User: The target is a BFN domain-containing protein from Methanomicrobiales, possibly just one domain of it: MELVTCQVQGVYFASSEFGVAPVVLLETPEHLYIPIFIGIYEAISINNALNGPRSARPMTHDLFADTLQQLGATIREVTIDTLEDGVYYATISLDFGSGDLSIDCRPSDGIALAVRLQSPVLVDDMLLKDAAVPSDMLPEMRDIDAGFG

My starting design is an antibody Fv: VH: EVQLVESGGALVQPGRSLRLSCAASGFTSDYNIFHWVRQAPGKGLEWVSGIDDLVNETGYADSVKGRFTISRDNAKNSLYLQVNSLRAEDTALYYCVKDTVENDPGGADIDYMDYWGQGTLVTVSS VL: DIVMTQFPLSLPVTPGEPASISCRSSQSLLNMQGNRVLDWYLQKPGQSPQLLIYLVSNRLSGVPDRFSGSGSGTDFTLKISRVEAEDVGVYYCMQSLKGYTFGQGTRLEIK

Numbering sequentially along each chain, how does it sit?

Advisor: VH I33, H35 and D52 and VL Y100 surround target F18, a loop residue. VH D30, Y31, L54 and V55 meet the target's helical I40, Y41 and I44, while VH E57 forms a salt bridge with target R142. In CDR-H3, G107 to D109 run along target F37 to I40, and VL M32 and Q33 also touch F37. All structures and outcomes here are predictions, with no measurements behind them.

User: Is the first trial, VH A108I, a gain or a loss for binding?

Advisor: A predicted gain, so it enters the parent sequence. Alanine touches target F37 and I38; isoleucine touches only F37, but its branched hydrocarbon may suit that ring better. The pose also shifts: VH N103 gains a hydrogen bond to target R106, while VH I33 and D52 leave F18.

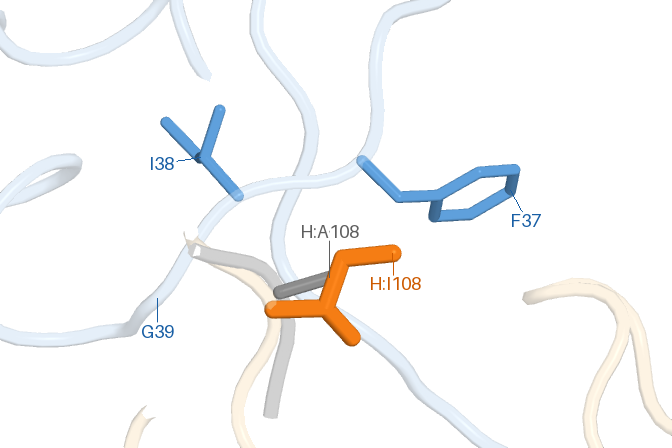
VH A108I near target F37, I38 and G39, with the old side chain gray, the new one orange and target residues blue. Throughout, dashed lines are the polar contacts of just the one model drawn; the description keeps to bonds found in a majority of the models.

User: After VH D104A+G107N, how well does it bind?

Advisor: Probably far less well, so the parent sequence stays. D104 only grazes target R106, whereas G107 shares a backbone hydrogen bond with target G39. The variant cannot be placed reliably, and this trial cannot separate the two substitutions.

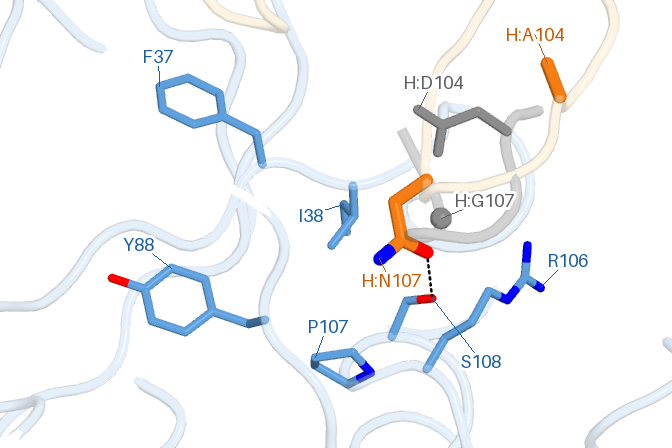
VH D104A+G107N near target F37, I38 and R106.

User: Which way does affinity move with VH G107I alone?

Advisor: Sharply downward in the prediction, again without a dependable pose. The close backbone approach to target G39 may leave no room for a side chain, which would fit the asparagine variant too.

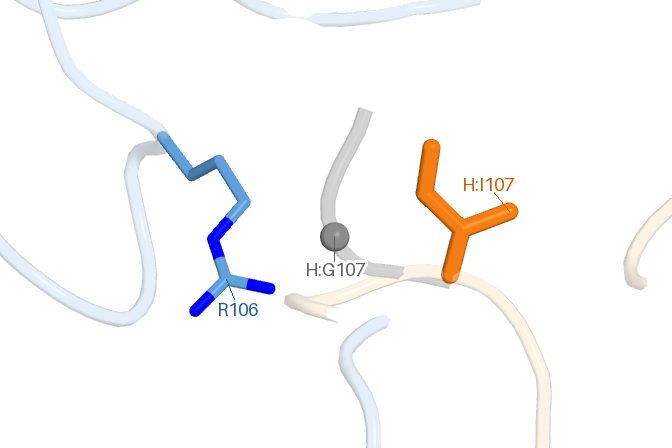
VH G107I with target R106.

User: Is VH Y31F a gain or a loss?

Advisor: A predicted loss. Both rings lie against target I40 and Y41, and the backbone hydrogen bond to Y41 survives. The pose shifts and VL K98 leaves target F18, but the contacts don't show why the hydroxyl matters.

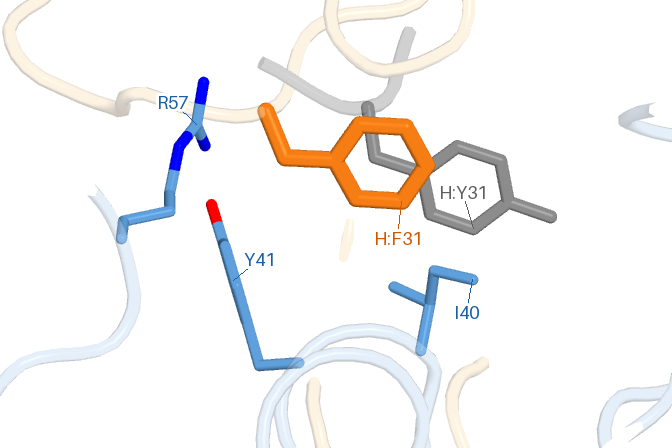
VH Y31F beside target I40 and Y41.

User: How well does it bind after VH L54F+E57Q?

Advisor: Far less well, by prediction, and no trustworthy pose emerges. In the parent sequence, L54 rests against target I40 and F148, and E57 pairs with R142. A bulkier ring or the lost charge could be responsible, or both.

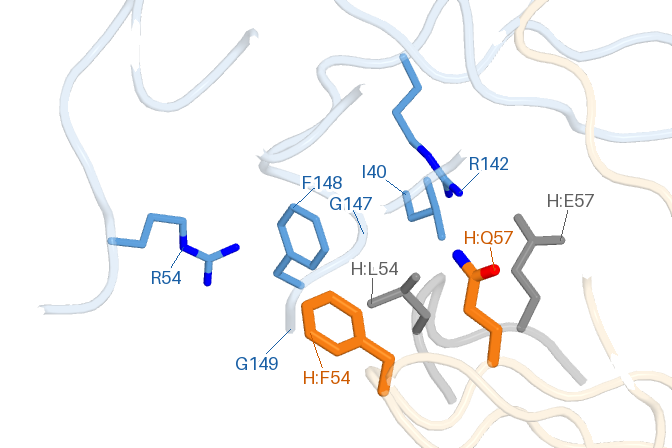
VH L54F+E57Q laid onto the earlier pose, near target I40, R142 and F148.

User: Where does VH N103H take the affinity?

Advisor: Steeply downward, as modelled. Asparagine hydrogen-bonds to target R106, while the histidine variant has no convincing placement. Perhaps a rigid ring cannot present an acceptor to that arginine as an amide can.

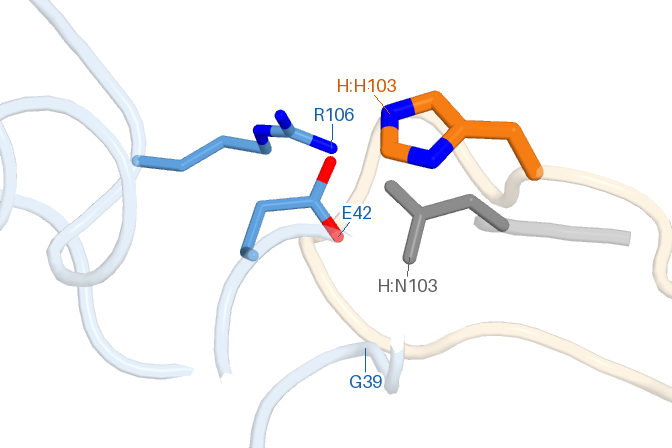
VH N103H near target G39, E42 and R106.

User: Gain or loss with VL M32F?

Advisor: A computed loss. Methionine touches target V20 and F37; phenylalanine keeps F37 but trades V20 for P35 and P139. In the shifted pose, VL Q33 leaves target A21 and VL L97 leaves F18, although VH I33 and D52 regain F18. Flexible methionine may fit this surface more easily.

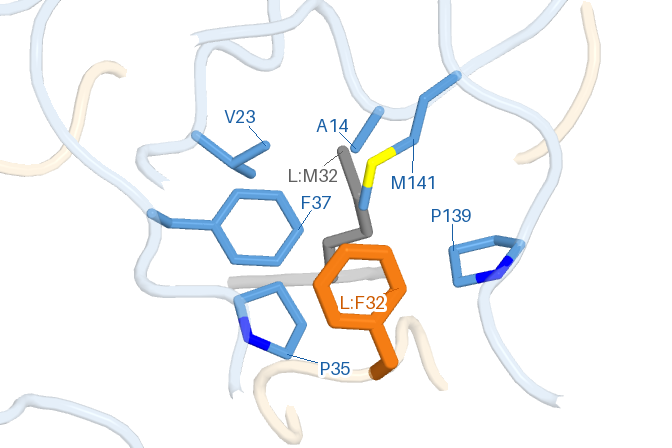
VL M32F near target P35, F37 and P139, with the old binder laid onto the new pose.

User: How well does the VH L54T variant bind?

Advisor: Probably far less well. Threonine gives up leucine's contacts with target I40 and F148 and touches I44 instead. The pose moves, taking VH I108 and VL Q33 off target F37. A short, polar side chain seems a poor match for this hydrophobic patch.

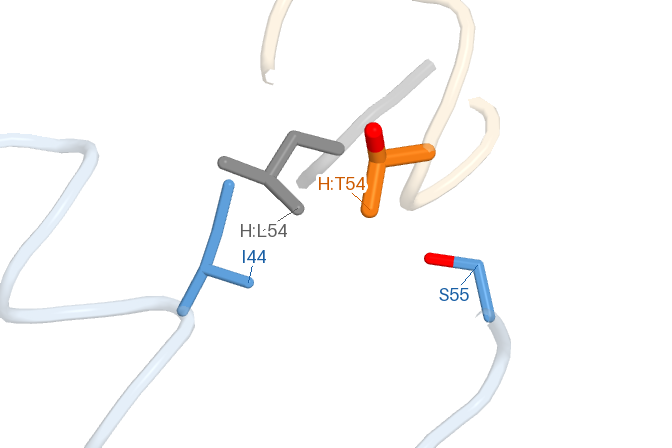
VH L54T near target I44 and S55, with the old binder laid onto the new pose.

User: Which direction does affinity go with VH D52R?

Advisor: Upward in the prediction, and this becomes the parent sequence. Aspartate has no consistent contact here, whereas arginine lies along target F18, G19 and V20, so its reach probably helps. VH I33 also returns to F18, though VL L97 and K98 leave it.

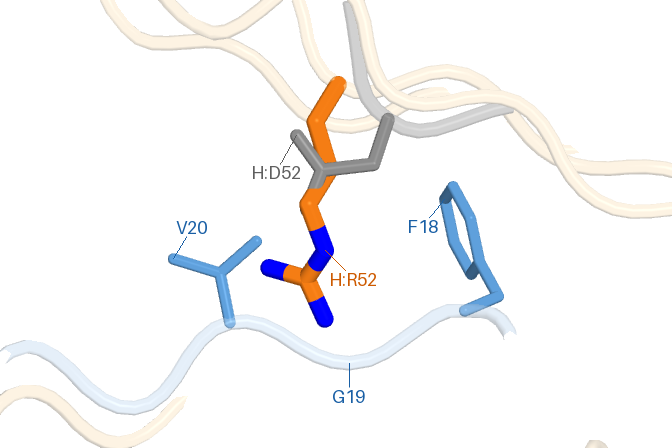
VH D52R beside target F18, G19 and V20.

User: Is VH N103Q a gain or a loss?

Advisor: A predicted gain, also carried forward. Glutamine keeps asparagine's hydrogen bond to target R106 and adds one to E42. An amide both donates and accepts, and the extra methylene apparently lets it bridge these oppositely charged residues.

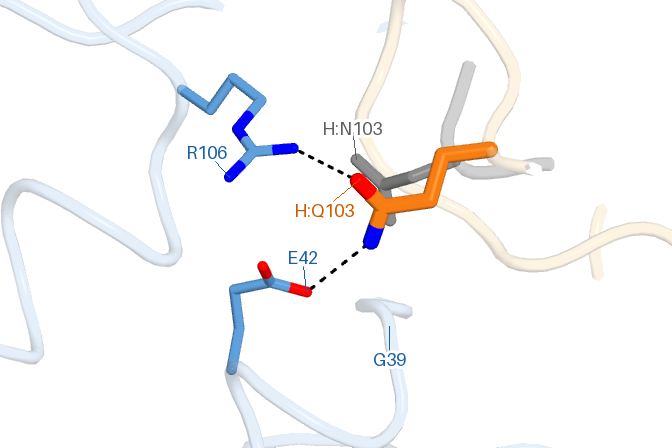
VH N103Q near target G39, E42 and R106.

User: After VL Y100Q, how well does it bind?

Advisor: Probably about as well, so the parent sequence is unchanged. Tyrosine sits against target F18, which glutamine merely brushes. VH R52 loses a hydrogen bond to F18's backbone, but VH W47 and E57 gain contact with that residue, perhaps compensating.

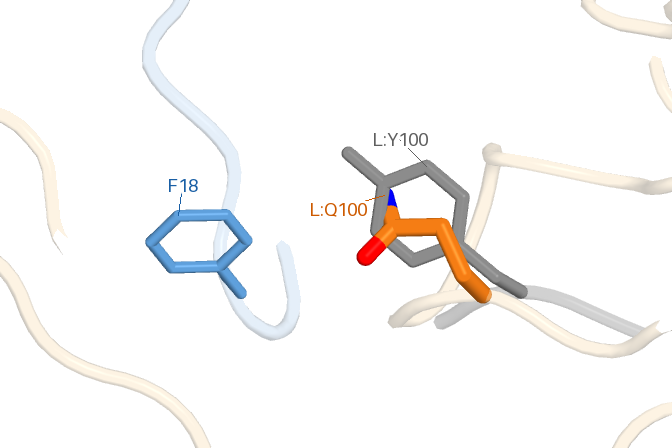
VL Y100Q beside target F18.

User: Which way does affinity move with VH R52Y + VL Y100R?

Advisor: Upward, as computed, and both join the parent sequence. VH R52 touches target F18 and V20 and hydrogen-bonds to F18's backbone; tyrosine covers F18, G19 and V20 and bonds to V20's backbone instead. VL R100 touches F18 as its predecessor does, and VH W47 and E57 close in too. Position 52 seems to need reach more than charge, but neither substitution can be credited alone.

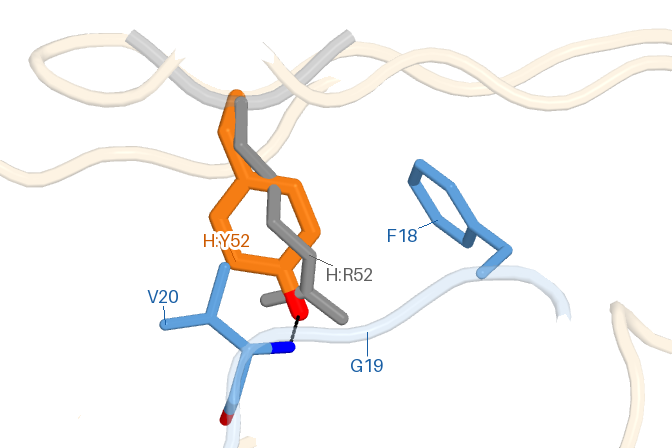
VH R52Y beside target F18, G19 and V20.

User: Gain or loss for VL G99R?

Advisor: Neither; a predicted wash, so glycine stays. It hardly reaches target E17 and F18, while arginine forms a salt bridge with E17. The cost of stripping water from both charges may offset that, and VL Q33 loses target A21.

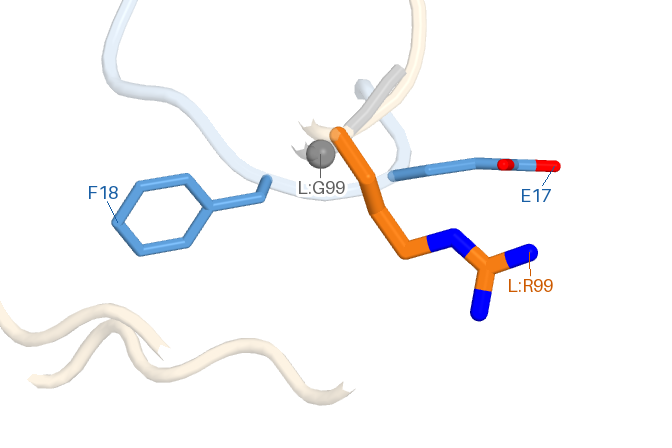
VL G99R near target E17 and F18.

User: How well does it bind with VH I108V?

Advisor: About as well, by prediction, and isoleucine remains. Both contact target F37, suggesting that either branched hydrophobic side chain serves.

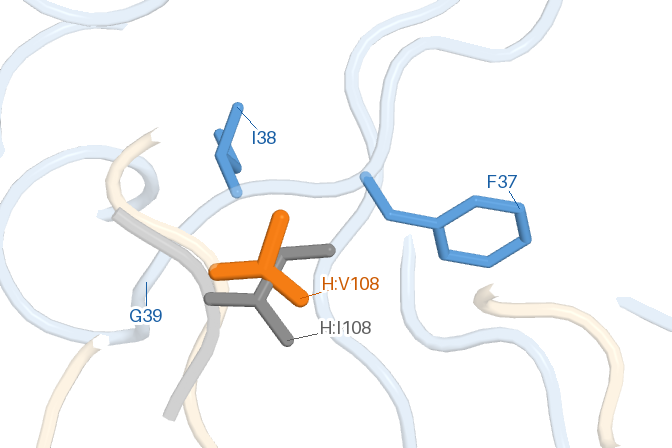
VH I108V near target F37, I38 and G39.

User: And where does VH N56D move the affinity?

Advisor: Nowhere in the prediction, so it is not kept. The backbone hydrogen bond to target G147 persists, and another appears with R142. Contacts that involve the backbone may depend little on this side chain.

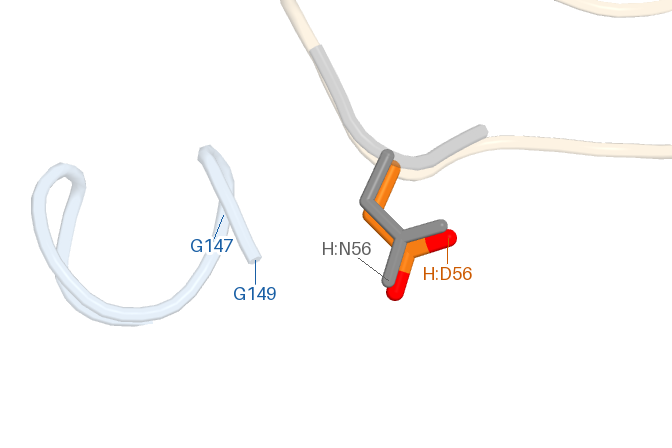
VH N56D near target G147 and G149.

User: Which design is best overall?

Advisor: The one combining VH D52Y+N103Q+A108I with VL Y100R, which has a confidently modelled interface and is predicted to bind far better than the start: VH: EVQLVESGGALVQPGRSLRLSCAASGFTSDYNIFHWVRQAPGKGLEWVSGIYDLVNETGYADSVKGRFTISRDNAKNSLYLQVNSLRAEDTALYYCVKDTVEQDPGGIDIDYMDYWGQGTLVTVSS VL: DIVMTQFPLSLPVTPGEPASISCRSSQSLLNMQGNRVLDWYLQKPGQSPQLLIYLVSNRLSGVPDRFSGSGSGTDFTLKISRVEAEDVGVYYCMQSLKGRTFGQGTRLEIK

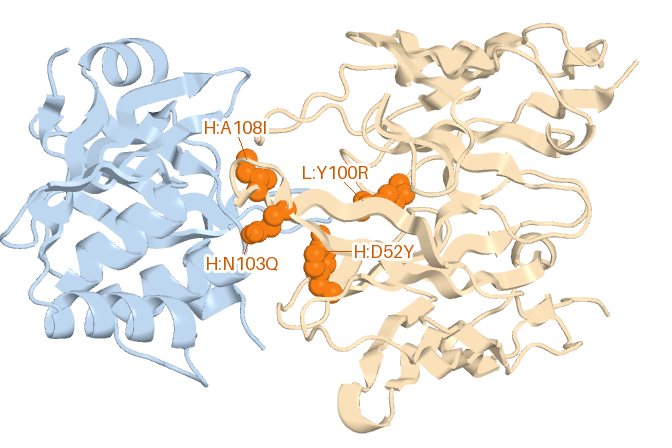
The final complex, with the target pale blue, the binder pale orange and side chains that differ from the start as orange spheres.

User: What does this target want from a binder?

Advisor: The predictions favor enclosing target F18 and its loop, with a large side chain that can hydrogen-bond to backbone at VH 52, supported by VH I33, H35 and W47 and VL R100. In CDR-H3, they favor glutamine at 103 between target E42 and R106, glycine at 107 against G39, and isoleucine or valine at 108 on F37. They also favor keeping VH Y31 on target I40 and Y41, VH L54 on F148, and VL M32 on F37. VH E57 retains its salt bridge to R142, though its value is never isolated.

They disfavor a bulky side chain at VH 107, histidine at VH 103, threonine at VH 54, and phenylalanine at VH 31 or VL 32. Adding charge at VL 99 or VH 56 brings no predicted benefit, even when it makes a new contact.